A phenylalanine, set on a loop beside an arginine, was the landmark of this site on the DUF4115 domain-containing protein of Geomicrobium sp. JCM 19039. The pair offered a nanobody an aromatic surface and a positive charge side by side. All structures and binding effects described here were predicted rather than measured, and may be mistaken.

Target sequence: MAIRSSTNEDNEETSSASLEFVEVTDNNQSIFTVTGDTIEIDLEFDGESYIDFRTERFGDPIEAGGVLSSDESFEFDEDAITINVGNIFGVDITVNGEELEYPVDVHHHYITIERE

Starting nanobody: EVQLVESGGGLVQPGGSLRLSCAASGRISSIDMMGWYRQAPGKGRELVAGIDDSGIDTGYADSVKGRFTISRDNAKNTLYLQMNSLRPEDTAVYYCAFEVFDDSTSYGAPYDYWGQGTLVTVSS

Co-folded model of the target and the binder:
Amino acid sequence: MAIRSSTNEDNEETSSASLEFVEVTDNNQSIFTVTGDTIEIDLEFDGESYIDFRTERFGDPIEAGGVLSSDESFEFDEDAITINVGNIFGVDITVNGEELEYPVDVHHHYITIERE
Amino acid sequence: EVQLVESGGGLVQPGGSLRLSCAASGRISSIDMMGWYRQAPGKGRELVAGIDDSGIDTGYADSVKGRFTISRDNAKNTLYLQMNSLRPEDTAVYYCAFEVFDDSTSYGAPYDYWGQGTLVTVSS
């Protein structure tokens, strides 16, 4: 009986959900890809920001659509979702458990998450 | 203060064409997107076509896709809607709108500026 390992558990590192920056577009939008079955968005506020979620830029949001200041989570079955963030400095975004690092320092920005 | 003025509406036969223009005046900053909306008698206002500030993204209502084209000039002061193959169902007052985000607030909420509207009537 050779017992070697310490307390086992799923050391499954959360990097199996891979959030990757792709580019900043010319139309005030950053594109990321993520792995997973759905797109889970966790908002963590240090201030306040207008927030909406949409699948089409020209049309009604599919979720939210107002100024938020309390932590909140959303889940989307769509292959891609766009987050309209009125103030990127007032809110932190986590996508499928991975913290999103804003690639810009502008106040208002669109964040598009595409599921691979 | 931004002021939007539409022009180019009128009476046209089915199958005809019209080109709407929207002239923007005043100081314009932080434009996010521009669009054409319409409101038929007794109905709500609906999006017809949109274009972002860069001109890269456009969108159209299904009912006009393939017949209408949104565009803007290089100076970004004028928005256009080319309307072809017009149908009686296109009869409405057409409004242009600019959506901006004002960085002066801590949360960046959108504002909408609207024009006065221009009437398009499609009838034989």

Residues are numbered sequentially along each chain, not by an antibody scheme. At the start, the binder's Met33, Leu47 and Asp57 gathered around target Phe58, while its Asp32 and Asp57 formed salt bridges with target Arg57. In CDR3, binder Tyr107 hydrogen-bonded backbone to backbone with Tyr50 on a target strand. Each variant was made from the running best, initially this design.

## Variant 1: positions 52 and 101

Asp52→Glu + Phe101→Ile was a predicted gain for binding. In CDR2, Asp52 had rested against target Arg57, whereas glutamate, one methylene longer, also reached Asn27 and Phe58. In CDR3, isoleucine preserved the phenylalanine's contact with target His108, although binder Asp32 lost its own. Binder Ser106 gained a backbone hydrogen bond to target His107, and binder Ala109 settled against target Tyr50. The longer reach may have helped, but the effects could not be separated. Both replacements were carried forward.

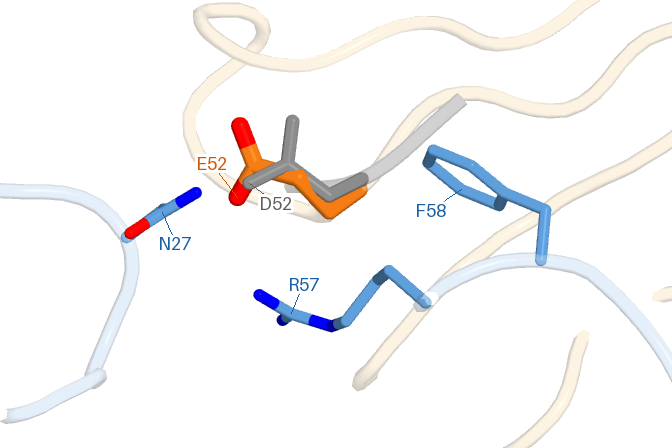
Asp52→Glu, with the old side chain in gray, the new one in orange, and target Asn27, Arg57 and Phe58 in blue. Throughout, dashed lines are the polar contacts of just the one model drawn; the text goes by what most predictions agree on, which may be fewer bonds.

## Variant 2: positions 58 and 106

For Thr58→Glu + Ser106→Tyr, binding was expected to be weaker than the running best's. Binder position 58, in CDR2, only grazed the target with either side chain. Ser106 had made backbone hydrogen bonds to target Asn87 and His107, and tyrosine kept only the latter, perhaps because its ring shifted CDR3. Neither replacement was kept.

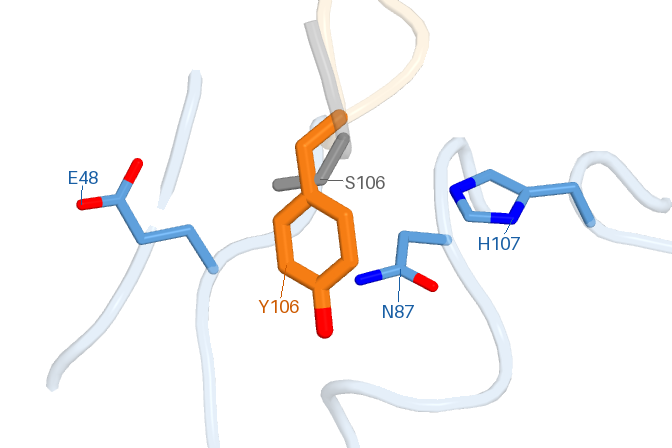
Ser106→Tyr beside target Glu48, Asn87 and His107.

## Variant 3: positions 106 and 110

In the modelled complex, the Ser106→Leu + Pro110→Lys variant bound less favorably than the running best. Leucine lost the backbone bond to target His107. Lysine, like proline, lay against target Tyr50, but brought a like charge near target Arg54, a plausible penalty. Binder Ala109 left Tyr50, and although binder Glu99 gained a salt bridge to Arg54, the variant was set aside.

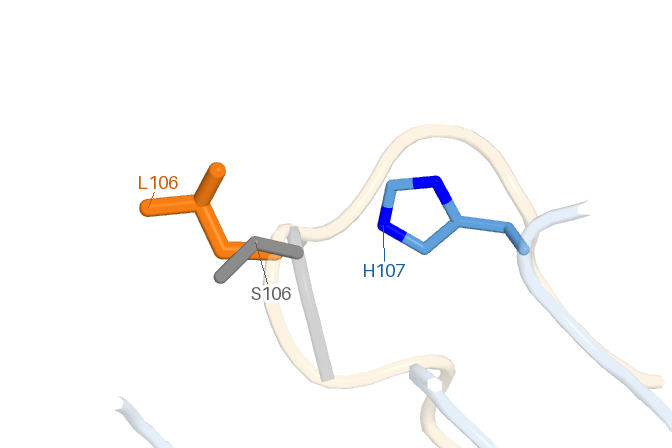
Ser106→Leu beside target His107.

## Variant 4: positions 52 and 108

The computed outcome of Glu52→Asp + Gly108→Asn for engagement of the target was a large loss. Shortening residue 52 gave up its packing against target Asn27, Arg57 and Phe58. In CDR3, Gly108 had only skimmed target Tyr50 and Gly86, whereas asparagine pressed on Gly86 and hydrogen-bonded to its backbone. Binder Glu99 again paired with target Arg54, but contacts with target Asp26 and His107 disappeared. The running best stood.

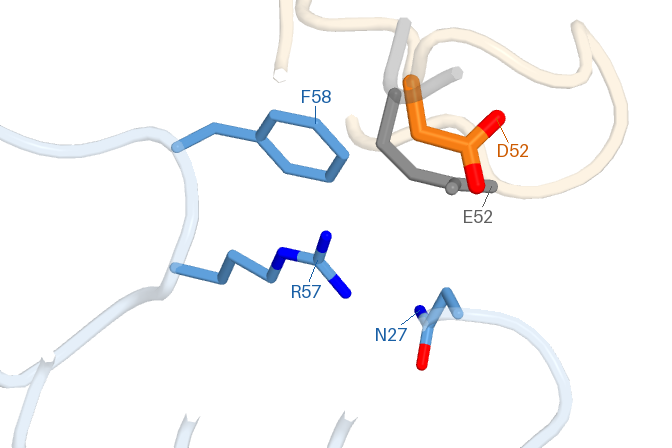
Glu52→Asp with target Asn27, Arg57 and Phe58.

## Variant 5: positions 32 and 108

Asp32→Glu + Gly108→Ala was a large predicted loss for binding. Asp32, in CDR1, had joined its salt bridge with target Arg57 to a hydrogen bond and packing with target Tyr110. Each replacement added just one carbon, yet the variant could not be placed reliably on the target, leaving no new contacts to interpret. It was discarded.

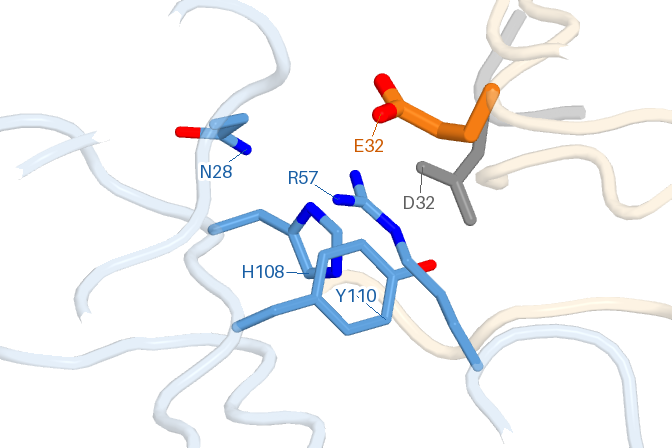
Asp32→Glu with target Asn28, Arg57, His108 and Tyr110.

## Variant 6: positions 30 and 112

For Ser30→Asn + Asp112→Thr, binding was expected to be stronger than the running best's. Neither position, in CDR1 and CDR3 respectively, touched the target consistently before or after, and binder Ser106 lost its bond to target His107. The contacts did not explain the improvement. This variant became the running best.

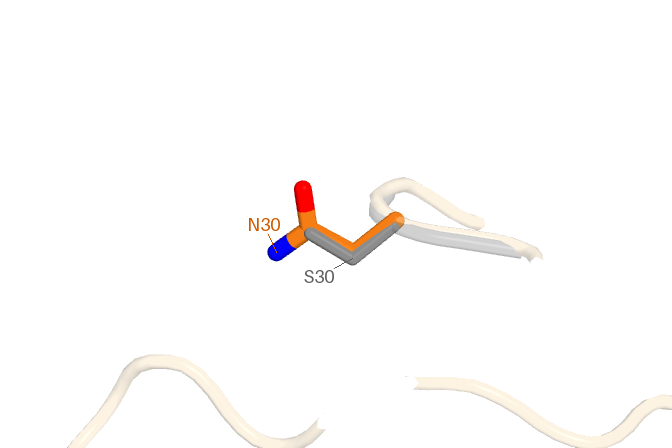
Ser30→Asn, with no target residue near enough to be drawn.

## Variant 7: positions 101 and 108

As modelled, the Ile101→Val + Gly108→Ile variant bound far less favorably than the running best. It shortened the CDR3 side chain that had met target His108 and put a branched group where glycine had lain near target Gly86. Crowding there was conceivable, but no dependable arrangement of the complex emerged to show it. Both replacements were dropped.

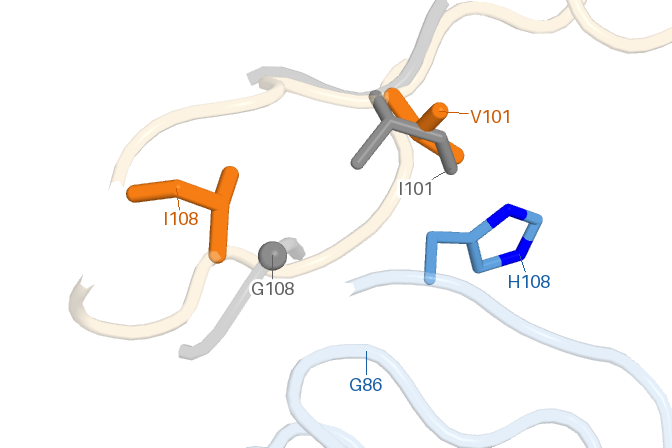
Ile101→Val + Gly108→Ile with target Gly86 and His108.

## Variant 8: positions 57 and 108

The predicted outcome of Asp57→Asn + Gly108→Ser was a large loss of engagement. Asp57, in CDR2, had hydrogen-bonded to target Asn27. The neutral amide merely leaned on that residue and bonded to target Asp26 instead. Serine gained packing and a hydrogen bond at target Gly86, but packing elsewhere against target Asp26, Arg57 and Tyr110 was lost, suggesting a poorer overall fit. The running best was unchanged.

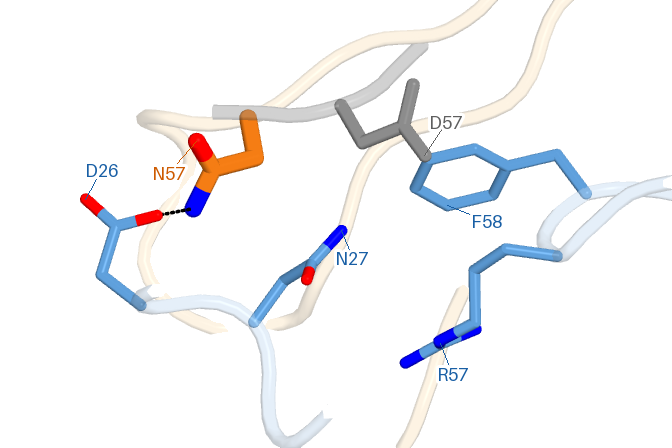
Asp57→Asn with target Asp26, Asn27, Arg57 and Phe58.

## Variant 9: positions 59 and 108

Gly59→Gln + Gly108→Leu was a heavy loss for computed binding. Both glycines had made only glancing contact. Glutamine, in CDR2, now hydrogen-bonded to target Glu56 and lay against Phe58, while leucine met target Gly86, His107 and His108. Binder Met33 took over from Glu52 against target Arg57. The added contacts did not account for the loss, which may have reflected strain in a backbone suited to glycine. Neither replacement was retained.

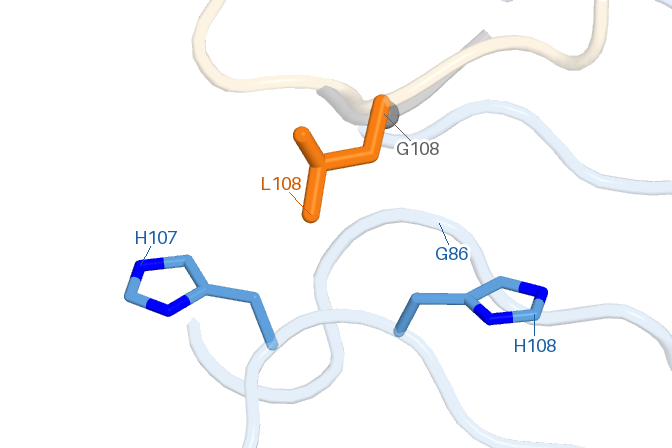
Gly108→Leu with target Gly86, His107 and His108.

## Variant 10: positions 50 and 52

For Gly50→Tyr + Glu52→Val, binding was expected to be much weaker than the running best's. The new CDR2 ring rested on target Phe58, which glycine had scarcely reached. Valine retained contact with target Asn27 and Phe58 but not Arg57, and binder Ile56 parted from target Asp26. Added bulk or the missing negative charge could have been responsible. The variant was dropped.

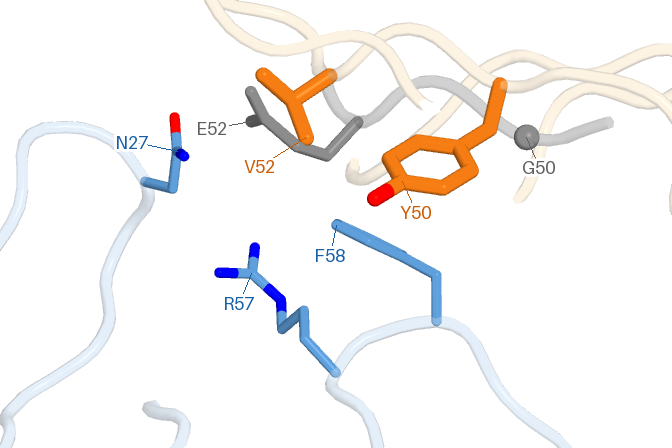
Gly50→Tyr + Glu52→Val with target Asn27, Arg57 and Phe58.

## Variant 11: positions 52 and 100

In the modelled complex, the Glu52→Asn + Val100→Leu variant bound less favorably than the running best. Asparagine gained a hydrogen bond to target Asn27 but no longer reached Arg57, while CDR3 position 100 still made no lasting contact. Binder Asp32 gained a backbone bond to target Arg57, and binder Ile56 left target Asp26. A short amide seemed a poor substitute for the longer acid, and the running best stood.

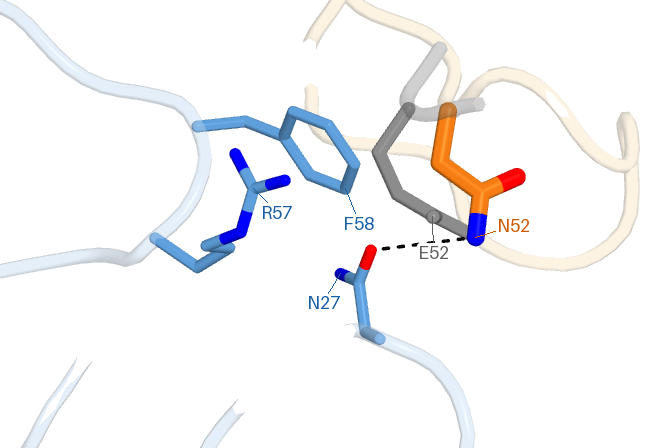
Glu52→Asn with target Asn27, Arg57 and Phe58.

## Variant 12: positions 32 and 57

The computed outcome of Asp32→His + Asp57→Pro was a large loss of engagement. Histidine surrendered the salt bridge to target Arg57 and the hydrogen bond to Tyr110, and proline could not maintain the bond to target Asn27. Neighboring contacts rearranged, with binder Tyr37 meeting target Phe58 as binder Glu52 left it. Removing two carboxylates from a polar network probably cost more than this shuffling returned. Both aspartates stayed.

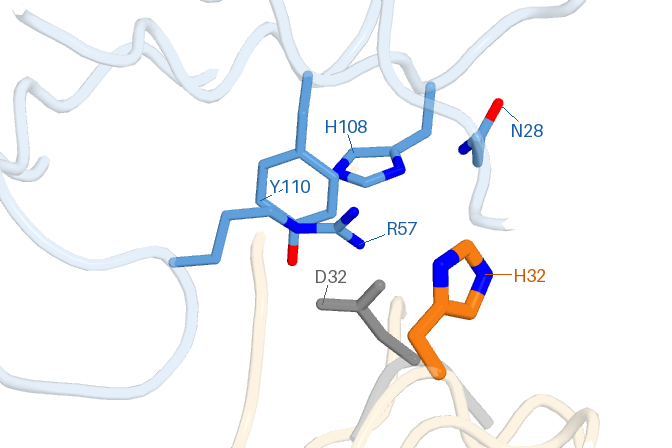
Asp32→His with target Asn28, Arg57, His108 and Tyr110.

## Variant 13: positions 59 and 106

Gly59→His + Ser106→Asp was predicted to be roughly binding-neutral. Histidine added a hydrogen bond to target Glu56 and firmer contact with Phe58. Aspartate kept serine's backbone bond to target Asn87 and restored the one to His107. The cost of stripping water from these polar groups may have offset the additions. The running best was retained.

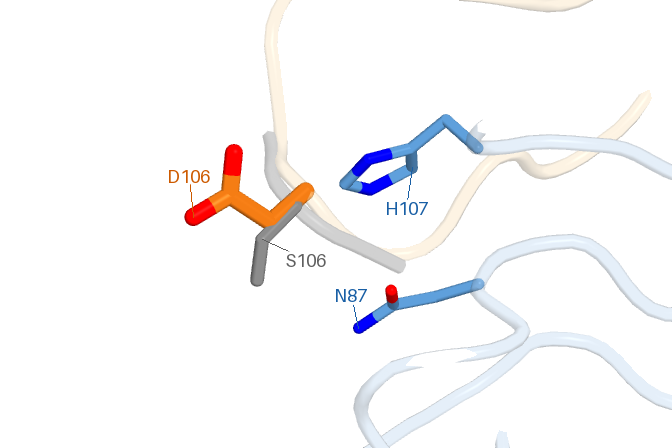
Ser106→Asp beside target Asn87 and His107.

## Variant 14: positions 52 and 57

For Glu52→Arg + Asp57→Trp, binding was expected to be far weaker than the running best's. Arginine kept only the packing against target Asn27 and put a positive charge near target Arg57, where repulsion was likely. Tryptophan traded a hydrogen bond for broad contact with target Asp26, Asn27 and Phe58, and binder Asp32 lost its hold on target Tyr110. Neither replacement went forward.

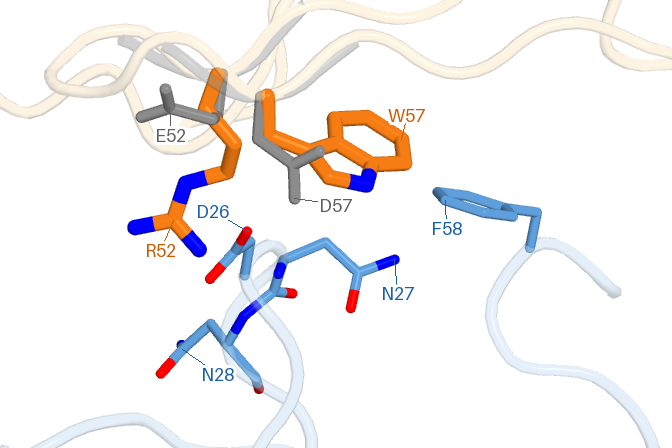
Glu52→Arg + Asp57→Trp, with the old binder laid onto the new pose, beside target Asp26, Asn27, Asn28 and Phe58.

## Variant 15: positions 50 and 54

As modelled, the Gly50→Ser + Ser54→Gly variant bound much less favorably than the running best. Within CDR2, Ser50 now pressed on target Phe58, Gly54 lost a faint contact with target Asp26 and Asn27, and Ile56 slipped off Asp26. Binder Ser106 regained its bond to target His107. Crowding at position 50 or a looser loop at 54 could explain the result. The variant was discarded.

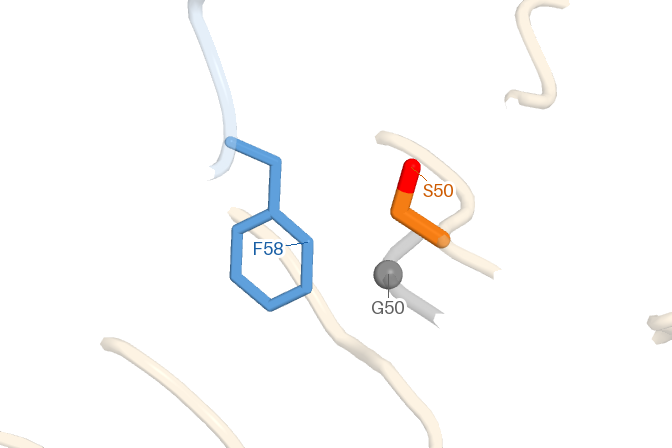
Gly50→Ser beside target Phe58.

## Variant 16: positions 59 and 109

The predicted outcome of Gly59→Ile + Ala109→Met for engagement was a loss. Isoleucine gained packing against target Phe58 while the binder's framework Leu47 lost it, suggesting competition for the ring. Methionine, in CDR3, met only target Tyr50, as alanine had. Binder Met33 again replaced Glu52 against target Arg57. Neither replacement was kept.

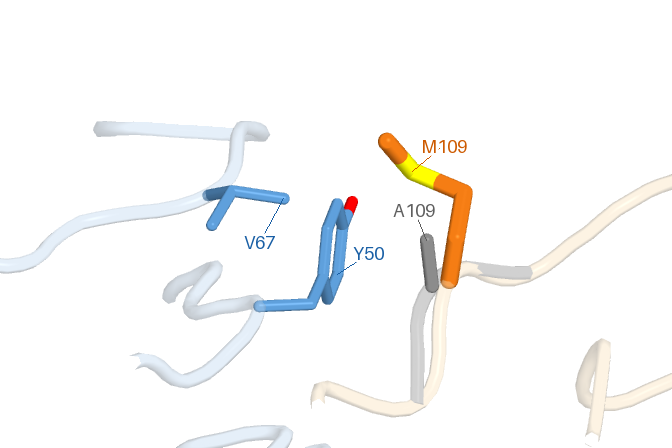
Ala109→Met beside target Tyr50 and Val67.

## Variant 17: positions 51 and 108

Ile51→Leu + Gly108→Ser was a large loss for predicted binding. Residue 51, in CDR2, remained at the fringe of target Phe58. Serine again bonded to the backbone of target Gly86, and binder Ser106 recovered its bond to target His107. These contacts offered no explanation, though the recurring losses suggested that CDR3 needed glycine's small size or backbone freedom at 108. The running best stood.

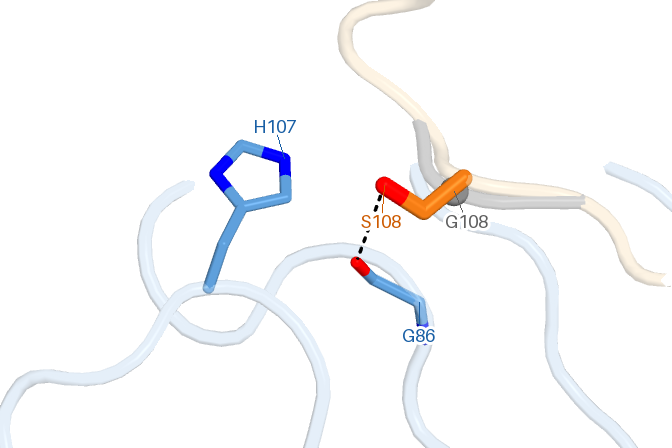
Gly108→Ser beside target Gly86 and His107.

## Variant 18: positions 33 and 99

For Met33→Ala + Glu99→Val, binding was expected to be stronger than the running best's. Alanine, in CDR1, still touched target Phe58, and neither residue at CDR3 position 99 held a steady contact. Binder Asp32 gained a backbone hydrogen bond to target Arg57, while binder Glu52 ceased to lie against that arginine. The smaller side chain may have let CDR1 approach more closely, although neither replacement was tried alone. Both were kept.

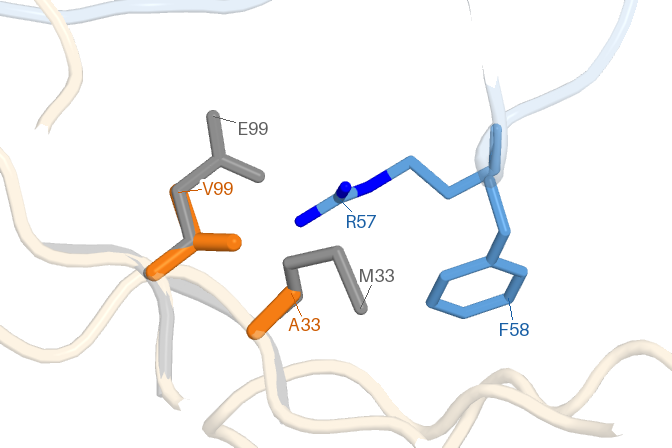
Met33→Ala + Glu99→Val with target Arg57 and Phe58.

## The resulting design

Variant 18 was the best overall, with predicted binding far better than the starting nanobody's. It carried Ser30→Asn + Met33→Ala + Asp52→Glu + Glu99→Val + Phe101→Ile + Asp112→Thr.

Final sequence: EVQLVESGGGLVQPGGSLRLSCAASGRISNIDAMGWYRQAPGKGRELVAGIEDSGIDTGYADSVKGRFTISRDNAKNTLYLQMNSLRPEDTAVYYCAFVVIDDSTSYGAPYTYWGQGTLVTVSS

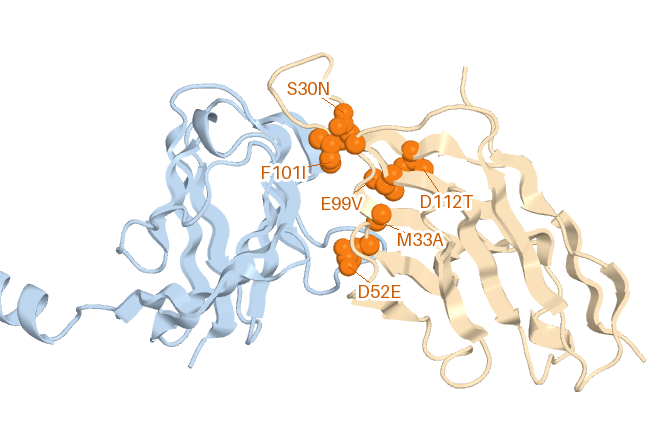
The whole final complex, with the target in pale blue, the binder in pale orange and the side chains that differ from the start as orange spheres.

The predictions favored a binder that met the target's Arg57 and Asn27 loops with acidic side chains. Binder Asp32 bonded to target Arg57 and Tyr110, binder Glu52 spanned target Asn27 and Phe58, and binder Asp57 bonded to Asn27. Aliphatic side chains supplied packing, with Ala33 and Leu47 against target Phe58, Ile56 against target Asp26, and Ile101 against target His108.

In CDR3, the favored arrangement relied on backbone hydrogen bonds, from Ser106 to target Asn87 and His107 and from Tyr107 to target Tyr50. The aromatic Tyr107 also engaged target Glu48 and Val67, while the binder's compact Ala109 and Pro110 rested on Tyr50.

Because replacements came in pairs, preferences at single positions remained inferences. The most consistent was for glycine at binder position 108, since every variant that replaced it fared far worse, even when contacts were added. The predictions also disfavored variants that removed the binder's acids at 32, 52 or 57, added a side chain at 50, put bulky residues at 106, or brought positive charge near target Arg54 or Arg57.